User: The target is ferredoxin from Turicibacter: MSTRYQECVDECLACMKACNFCFNACLIDDHMEPFAHCIHLTKDCADICSFVAKALSSQTNFKNQLCQVCAEICRVCSVECMKHAHTYQHCLRCAQACESCAIACDKVLEVY
The starting nanobody, numbered sequentially along its chain, is: EVQLVESGGGLVQAGGSLRLSCVASGIISSGHGMAWYRQPPGNERDWVATIIVRITEYADSVKGRFTVSRDNAKNTLYLQMNSLEPEDTATYYCWDLRNVIWGQGTLVTVSS

Modelled complex:
Amino acid sequence: MSTRYQECVDECLACMKACNFCFNACLIDDHMEPFAHCIHLTKDCADICSFVAKALSSQTNFKNQLCQVCAEICRVCSVECMKHAHTYQHCLRCAQACESCAIACDKVLEVY
Amino acid sequence: EVQLVESGGGLVQAGGSLRLSCVASGIISSGHGMAWYRQPPGNERDWVATIIVRITEYADSVKGRFTVSRDNAKNTLYLQMNSLEPEDTATYYCWDLRNVIWGQGTLVTVSS
């Protein structure tokens, strides 16, 4: 597996972990209402990242389609988490992980 | 290292417009998330707008009035503010997700 594909797998796994942690942290916060979109997007982002990591590792025929969707979902999730990133560490870490994953997906697509 | 310098603030009448600039003194790309925050007098910093590549998001209070954009060749982030209201009075800060750094701020005063 090429270096850019291995980097993408690694970034997707890191992003899945950060999104799942952020998802749970947002759910148990007393102020859940501001996190409603963050909760939904981190769930979607974790799910697509998990799937893409598995698919790339098994040499999918659909790497371009999956990386394109993953990068877009990660960017949208990163933008949402950035709303809270200066106050909440879990949002900062999630936003950073989603940014990195989107960049790694772009490298698989040979797009910057 | 990256440094951010905001400019373009000033005194404006309600209903007026201003364009803020944030110049980065380092390598940034459209894949790096950047945001505008504002701190009204005597209050905490509030998120205003975020951009990653062409994906943007805005606080509800500024949607339709403010537009965030970037010029990567100039390493510059912009905030176009239209239909300004007295409630928009604040010090505006540029923020970079990857390096977790702030600019020094530019003051915007909207008189009624």
């Amino acid at each position: 597996m090429s270096t850019r594909y291995q980097e993408c797998v690694d970034e997707c796994l890191a992003c899945m972990k950060a999104c799942n942690f952020c998802f749970n942290a947002c759910l148990i916060d007393d102020h859940m209402e501001p996190f409603a979109h963050c909760i939904h997007l981190t769930k979607d982002c974790a799910d697509i990242c998990s799937f893409v990591a598995k698919a790339l590792s098994s040499q999918t025929n659909f790497k371009n389609q999956l990386c394109q969707v993953c990068a877009e979902i990660c960017r949208v999730c990163s933008v949402e988490c950035m709303k809270h990133a200066h106050t909440y560490q879990h949002c900062l870490r999630c936003a950073q992980a989603c940014e990195s994953c989107a960049i790694a997906c772009d490298k698989v697509l040979e797009v910057y | 290292e990256v440094q951010l310098v905001e400019s373009g603030g000033g005194l404006v009448q309600a209903g007026g417009s201003l364009r803020l600039s944030c110049v980065a003194s380092g390598i940034i790309s459209s894949g790096h998330g950047m945001a505008w925050y504002r701190q009204p007098p005597g209050n905490e910093r509030d998120w205003v707008a975020t951009i990653i590549v062409r994906i943007t998001e805005y606080a509800d209070s500024v949607k339709g009035r403010f537009t965030v954009s970037r010029d990567n060749a100039k390493n510059t982030l912009y905030l176009q503010m239209n239909s300004l209201e007295p409630e928009d009075t604040a010090t505006y800060y540029c923020w970079d997700l990857r390096n977790v750094i702030w600019g020094q701020g530019t003051l915007v005063t909207v008189s009624s």

Model: Every structure and every effect on binding described here comes from computation, not experiment.

User: The first candidate is G31A. The binder's Gly31, in CDR1, only grazes the target's Glu99 and Ile103. Is the candidate predicted to bind weaker than the starting design, or stronger?

Model: Probably neither; the prediction is roughly equal. The added methyl group rests against the target's Ile103, but this small contact appears to matter little. The starting design remains the incumbent, the best so far.

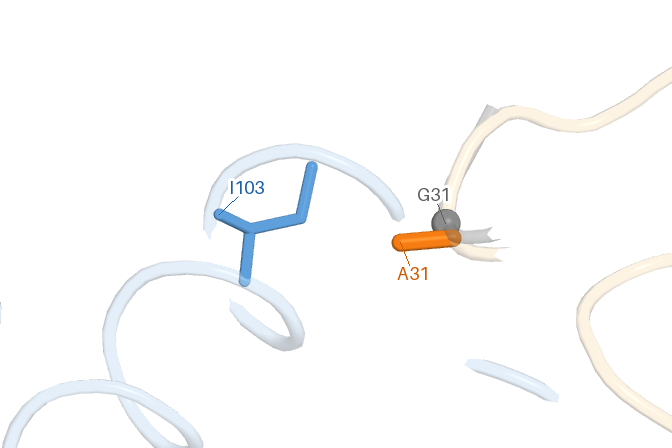
G31A beside the target's Ile103, with the old side chain gray, the new one orange and target residues blue. Each close-up shows one of several predicted models, with close polar atoms joined by dashes; the text goes by what most predictions agree on, which may be fewer bonds.

User: The binder's Ile55, in CDR2, lies against the target's Arg75. Does I55D compromise predicted binding?

Model: Yes, it is predicted to, so Ile55 stays. Asp55 keeps that contact and adds a salt bridge, but the binder's Arg54 now sits near Arg75 too. Repulsion between the arginines and the loss of a nonpolar side chain may outweigh the new charge pair.

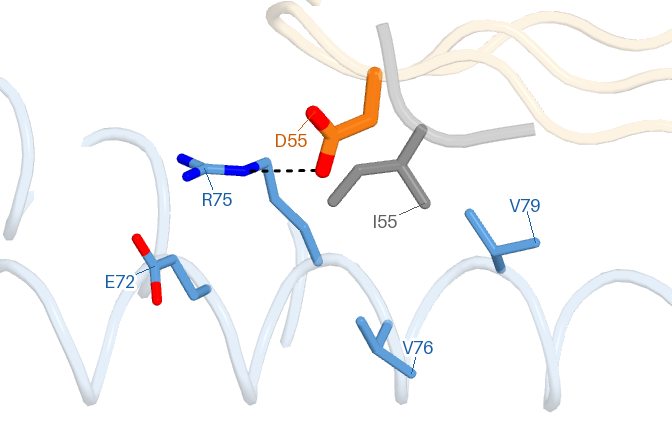
I55D with the target's Glu72, Arg75, Val76 and Val79.

User: In CDR2, Ile52 touches the target's Arg75, Ser78, Val79 and Met82, and Val53 touches Arg75. I52L+V53A: keep or toss?

Model: Keep; predicted binding improves, making this the incumbent. Leu52 holds on to Arg75 and Val79 and trades Ser78 and Met82 for Glu99, while Ala53 hardly reaches Arg75. Leucine's different branching may suit this helical surface, though neither replacement can be credited alone.

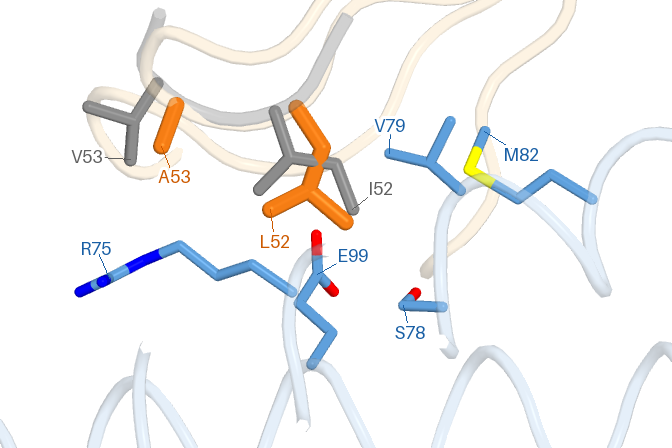
I52L+V53A with the target's Arg75, Ser78, Val79, Met82 and Glu99.

User: Next is H32R+I55V. His32, in CDR1, skims the target's Glu99, and Ile55 now rests on its Arg75, Val76 and Val79. Is predicted binding weaker than the incumbent's, or stronger?

Model: Stronger, most likely, and both replacements carry forward. Val55 covers the same three residues, Arg32 still only skims Glu99, and the binder's Trp95 loses touch with the target's Ala85. A positive charge near Glu99 could help, but the contacts do not explain the gain.

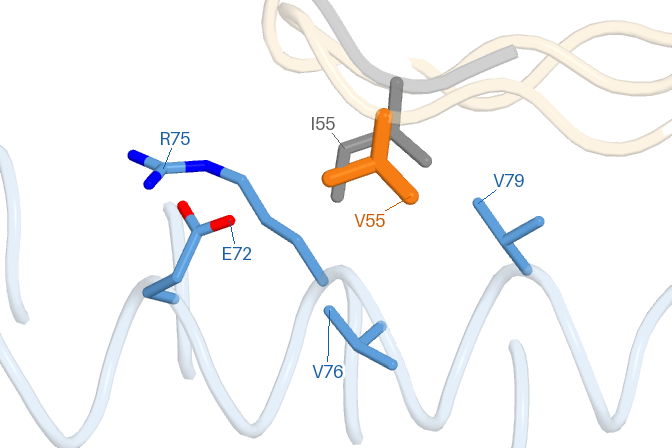
I55V with the target's Glu72, Arg75, Val76 and Val79.

User: In CDR3, Leu97 nestles against the target's Met82, Ala95, Gln96 and Glu99, with a backbone hydrogen bond to Gln96. The binder's Val100 touches the target's Leu92. Is L97Y+V100N expected to compromise binding?

Model: Yes, severely, in the prediction. Tyr97 keeps Met82, Ala95 and the backbone bond, and adds a hydrogen bond to the target's Ser78. However, Asn100 finds no lasting partner, and the binder's Trp102 leaves the target's His86. Lost nonpolar contact is a plausible cause, and either replacement could be responsible.

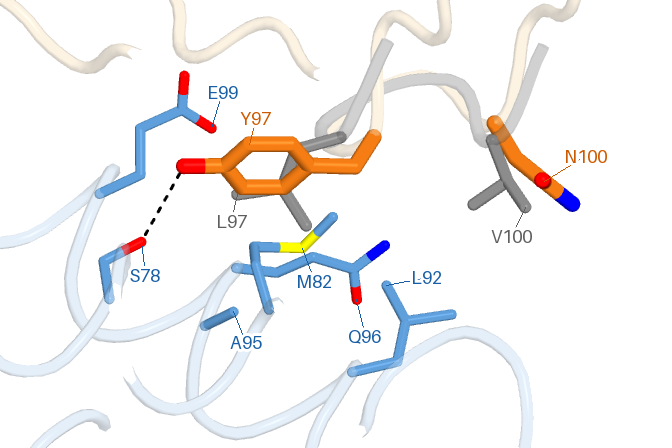
L97Y+V100N with the target's Ser78, Met82, Leu92, Ala95, Gln96 and Glu99.

User: Leu52 touches the target's Arg75, Val79 and Glu99. The binder's Glu57, in CDR2, touches Val79 and forms a salt bridge with Lys83. L52I+E57D: keep or toss?

Model: Either; predicted binding is about the same, so the incumbent stays. Ile52 recovers its original contacts. The shorter Asp57 keeps the salt bridge but loses Val79 and sits near the target's negatively charged Glu80. Both replacements preserve the side chain's character, which may explain the tie.

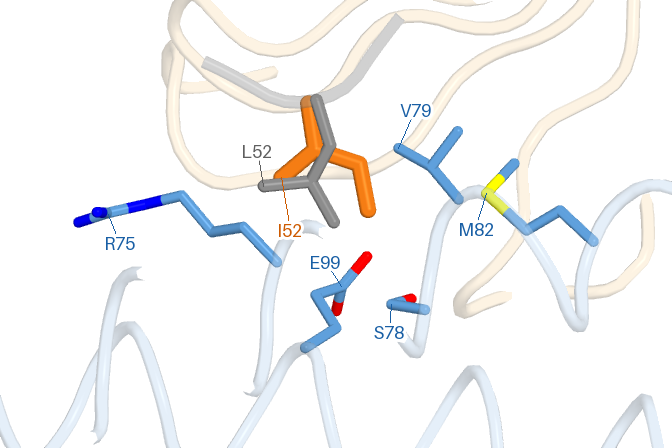
L52I with the target's Arg75, Ser78, Val79, Met82 and Glu99.

User: L52A+R98S replaces that same leucine and CDR3's Arg98, which forms a salt bridge with the target's Glu99. Is the prediction weaker or stronger?

Model: Much weaker, most likely. Ala52 scarcely reaches the target's Arg75 and Val79, and Ser98 offers Glu99 only a hydrogen bond. Giving up nonpolar bulk and a charge pair together probably accounts for the drop.

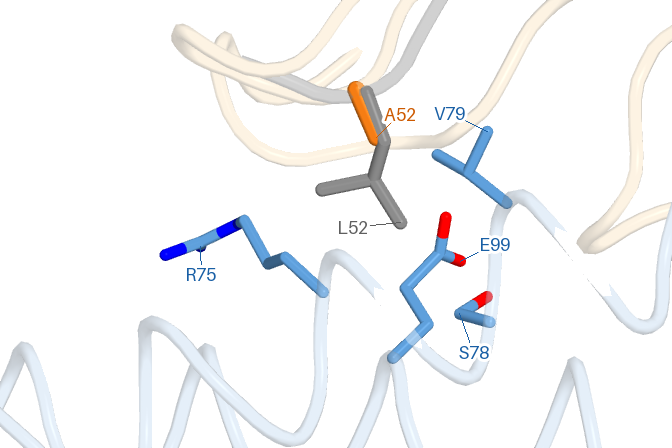
L52A with the target's Arg75, Ser78, Val79 and Glu99.

User: L97D+R98S changes the leucine lying on the target's Met82, Ala95, Gln96 and Glu99, and the arginine paired with Glu99. Does it compromise modelled binding?

Model: Yes, the prediction is worse. Asp97 retains Met82 and the backbone bond but brings a negative charge close to Glu99, and Ser98 makes little contact. The binder's Arg32 takes over the salt bridge to Glu99, while its Glu57 lets go of the target's Lys83. An acid seems ill suited to this partly nonpolar spot beside a glutamate, though its share of the loss is uncertain.

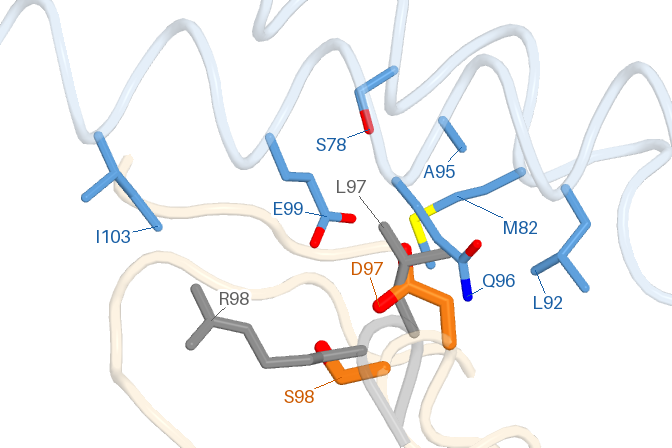
L97D+R98S with the target's Ser78, Met82, Leu92, Ala95, Gln96, Glu99 and Ile103.

User: L97H changes only that leucine, with its contacts to the target's Met82, Ala95, Gln96 and Glu99. Keep or toss?

Model: Toss; predicted binding worsens sharply. His97 touches the target's Met82, Leu92 and Gln96 and hydrogen-bonds to Glu99, but loses Ala95 and the backbone bond to Gln96. The binder's Leu52 also loses Glu99. This lone replacement shows that position 97 matters, probably because leucine fits the site more snugly than a polar ring.

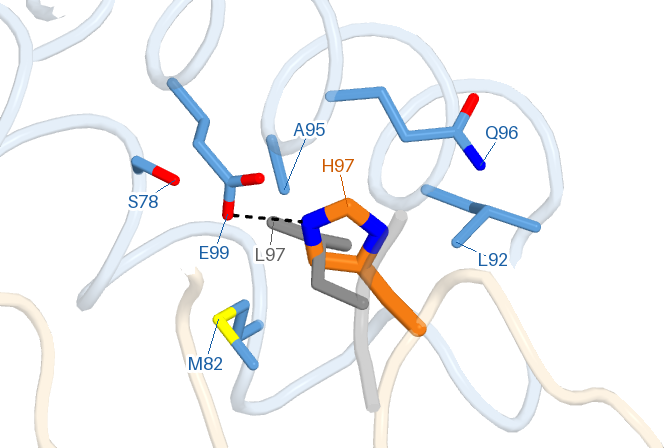
L97H with the target's Ser78, Met82, Leu92, Ala95, Gln96 and Glu99.

User: M34W+L97N changes the same leucine along with CDR1's Met34, which just brushes the target's Met82. Is computed binding weaker or stronger?

Model: Weaker, most likely. Trp34 gets no better hold on Met82. Asn97 keeps Met82 and the backbone bond and hydrogen-bonds to the target's Glu99, but loses Ala95. Polar bonds again seem a poor substitute for leucine's nonpolar surface, although the tryptophan may contribute.

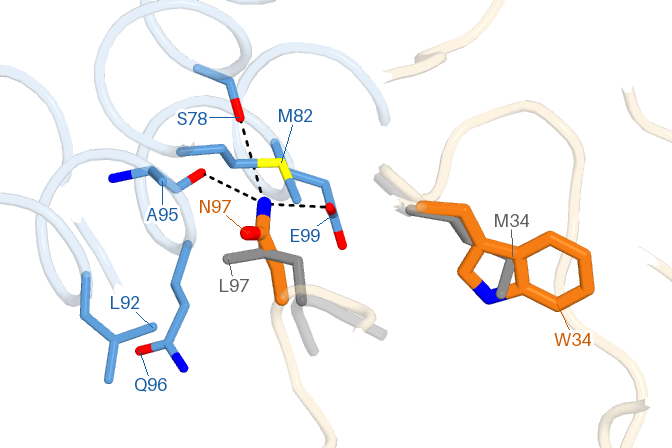
M34W+L97N with the target's Ser78, Met82, Leu92, Ala95, Gln96 and Glu99.

User: In CDR2, Thr50 sits against the target's Val79 and Met82, and Leu52 against Arg75, Val79 and Glu99. Does T50E+L52F compromise predicted binding?

Model: Yes, it is expected to. Glu50 keeps both contacts and hydrogen-bonds to the backbone of the target's Lys83. Phe52 leaves Val79 and extends to Ser78 and Ala102, while the binder's Trp95 loses Met82. The larger side chains may crowd the interface, and burying a charge beside Val79 and Met82 could be costly.

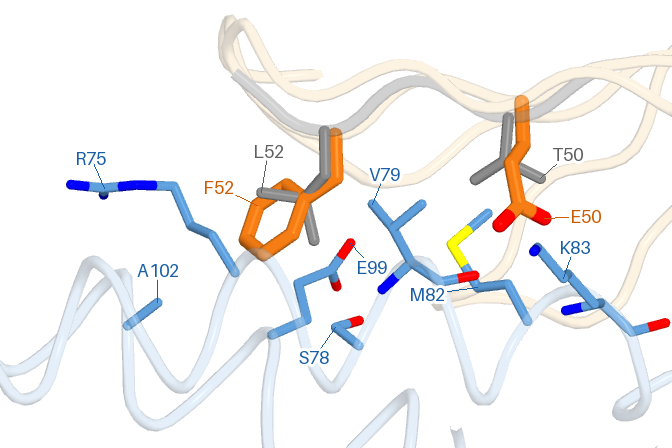
T50E+L52F with the target's Arg75, Ser78, Val79, Met82, Lys83, Glu99 and Ala102.

User: In CDR1, Gly33 makes a backbone hydrogen bond to the target's Glu99, and Ala35 lightly touches its Met82. G33R+A35R: keep or toss?

Model: Toss; predicted binding is far worse. This candidate cannot be placed reliably on the target, so its contacts are unknown. Two long, charged side chains probably cannot fit where such small residues sat.

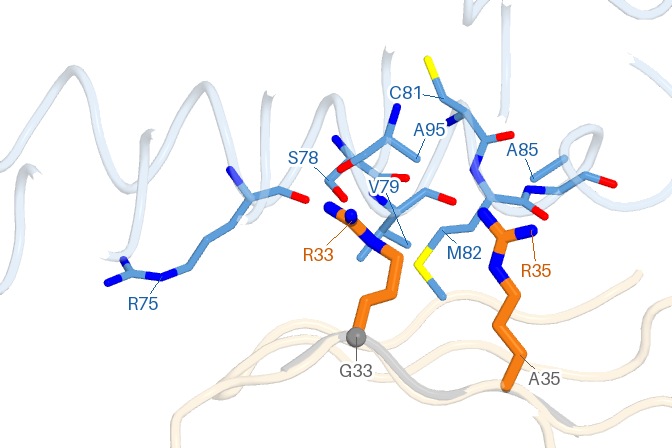
G33R+A35R laid onto the incumbent's pose, with the target's Arg75, Ser78, Val79, Cys81, Met82, Lys83, Ala85 and Ala95.

User: T50A changes only the threonine against the target's Val79 and Met82. Is it expected to be weaker or stronger?

Model: Stronger, most likely, and it becomes the incumbent. Ala50 keeps Met82 and gives up Val79, while the binder's Trp95 regains the target's Ala85. Removing a little bulk and a hydroxyl group may let the nonpolar surfaces settle together, consistent with the poorer showing of the Glu50 candidate.

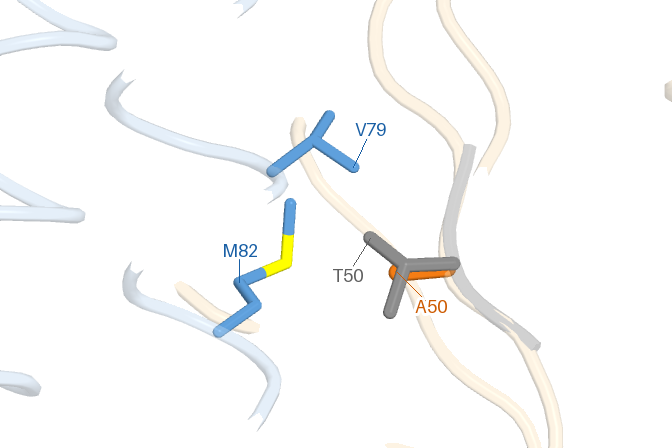
T50A with the target's Val79 and Met82.

User: The binder's Arg32 and Met34 only graze the target's Glu99 and Met82, respectively. Does R32I+M34I compromise computed binding?

Model: Yes, according to the prediction. Both isoleucines make the same faint contacts, so these do not explain the loss. Removing a positive charge near Glu99 or altering the shape of CDR1 are possibilities.

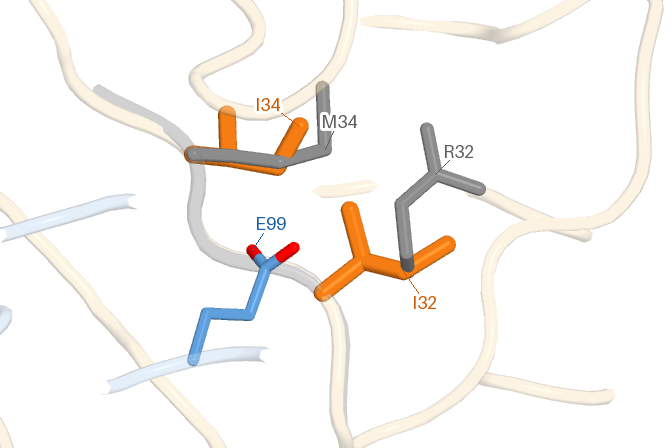
R32I+M34I with the target's Glu99.

User: Leu52 now touches the target's Arg75 and Glu99. The binder's Arg98 has its salt bridge to Glu99 and a backbone hydrogen bond to Gln96. L52D+R98Y: keep or toss?

Model: Toss; predicted binding worsens. Asp52 touches the target's Val79 and forms a salt bridge with Arg75, but Tyr98 loses both of arginine's bonds. The binder's Arg32 pairs with Glu99 instead. As at position 55, an acid aimed at Arg75 seems not to make up for what is removed.

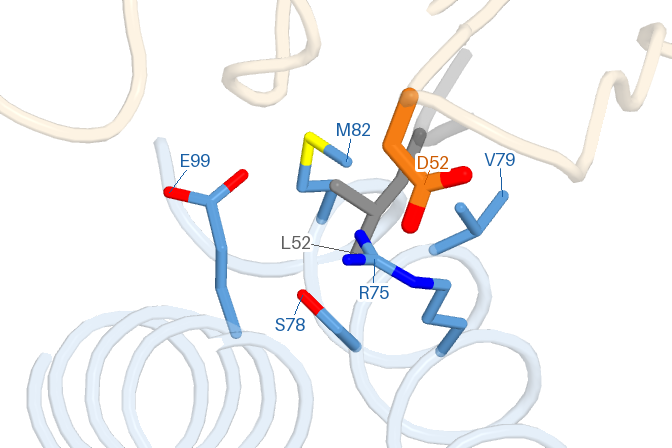
L52D with the target's Arg75, Ser78, Val79, Met82 and Glu99.

User: Next is M34S+A53Y. The binder's Met34 and Ala53 have only glancing contact with the target's Met82 and Arg75, respectively. Is modelled binding weaker or stronger?

Model: Probably neither; they come out roughly equal, and the incumbent stays. Tyr53 lies against Arg75, while Ser34 remains marginal. Both positions may be tolerant, or a gain at one may offset a loss at the other.

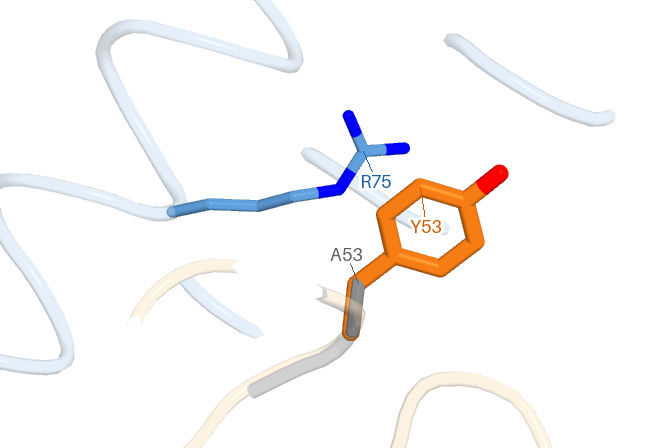
A53Y with the target's Arg75.

User: The binder's Glu57 touches the target's Val79 and Lys83, forming a salt bridge with the latter. Is E57Q expected to compromise binding?

Model: No, it is predicted to match the incumbent, which stays. Gln57 keeps Val79 but loses Lys83 altogether. The salt bridge apparently adds little, perhaps because water competes for it or the target's nearby Glu80 offsets the attraction.

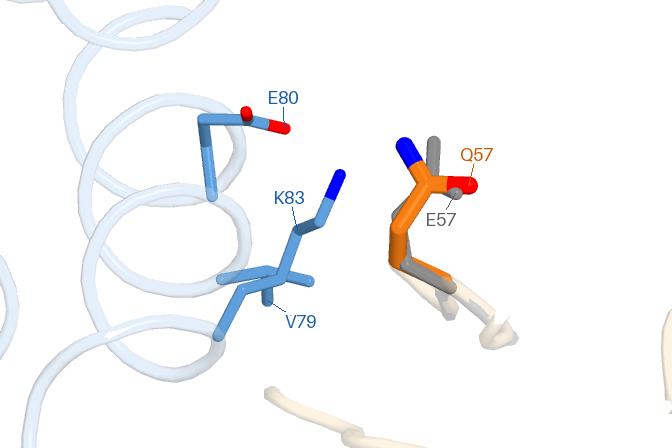
E57Q with the target's Val79, Glu80 and Lys83.

User: The binder's Arg32 skims the target's Glu99, while Arg98 bonds to Glu99 and Gln96. R32L+R98L: keep or toss?

Model: Toss; binding is expected to worsen. Neither leucine makes much contact, both of Arg98's bonds vanish, and the binder's Glu57 slips off the target's Val79. With both arginines gone, Glu99 has no positive partner, which likely contributes.

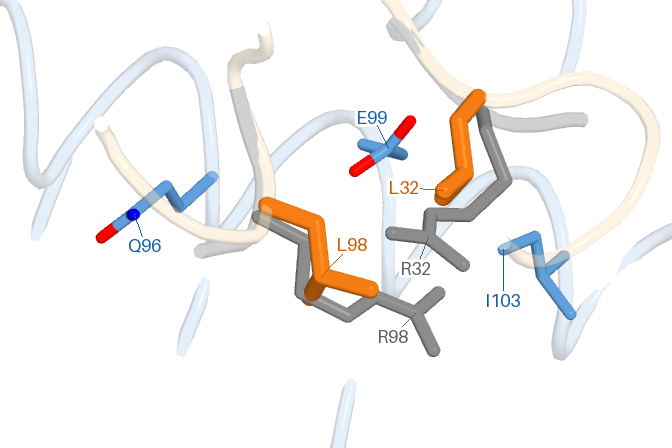
R32L+R98L with the target's Gln96, Glu99 and Ile103.

User: The binder's Leu52 rests on the target's Arg75 and Glu99, and Val55 on Arg75, Val76 and Val79. Is L52N+V55G predicted to bind weaker or stronger?

Model: Weaker, most likely. Asn52 hydrogen-bonds to the backbone of Arg75, and Gly55 has no consistent contact. The binder's Arg54 gains a salt bridge to the target's Glu72, but Arg98 loses its own to Glu99. Stripping two nonpolar side chains from CDR2 probably costs more than the new bonds return.

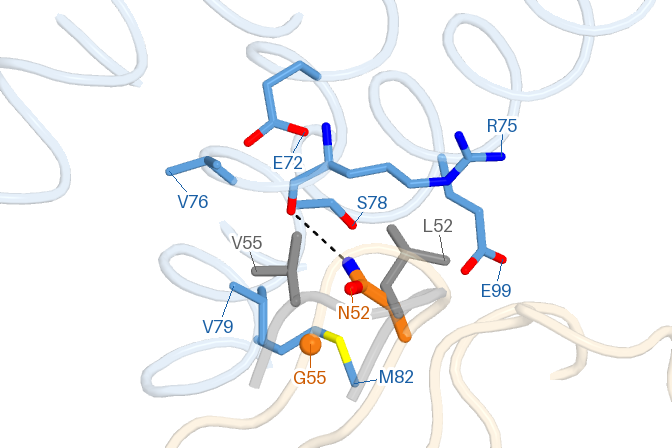
L52N+V55G with the target's Glu72, Arg75, Val76, Ser78, Val79, Met82 and Glu99.

User: Which design is best overall?

Model: The incumbent, H32R+T50A+I52L+V53A+I55V, has a confidently modelled interface and is predicted to bind far better than the start.
Its sequence is: EVQLVESGGGLVQAGGSLRLSCVASGIISSGRGMAWYRQPPGNERDWVAAILARVTEYADSVKGRFTVSRDNAKNTLYLQMNSLEPEDTATYYCWDLRNVIWGQGTLVTVSS

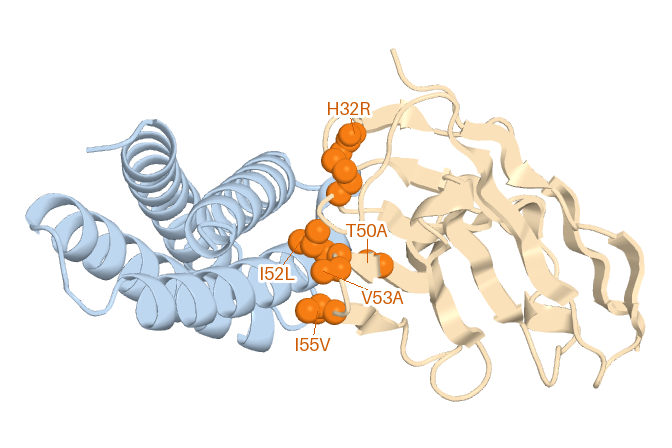
The final complex, with the target pale blue, the binder pale orange and side chains that differ from the start as orange spheres.

User: What does this target want from a binder?

Model: The predictions favor close nonpolar contact with its helices. The binder's Ala50, Trp95 and Leu97 gather around the target's Met82, with leucine preferred at 97 and a small side chain at 50. Leucine or isoleucine at 52 and valine at 55 suit the stretch from the target's Arg75 to Val79. The binder's Trp95 and Val100 cover Leu92, while framework Tyr37 and Trp47 meet His86 and Lys83, though the two aromatic framework residues and Trp95 are never varied.

The predictions also favor a positive partner for the target's Glu99, supplied by the binder's Arg98 with Arg32 nearby, although neither is changed alone. Backbone bonds from Gly33 to Glu99, and from Leu97 and Arg98 to Gln96, complete that side. Positions 31 and 57, and possibly 53, look more forgiving.

They disfavor polar or aromatic replacements at 97, shrinking 52 or giving it a ring or polar group, an acid at 55, and arginines at 33 and 35 together, though much of that evidence comes from paired replacements. Here, trading a well-fitted nonpolar side chain for a hydrogen bond or salt bridge repeatedly accompanies weaker predicted binding.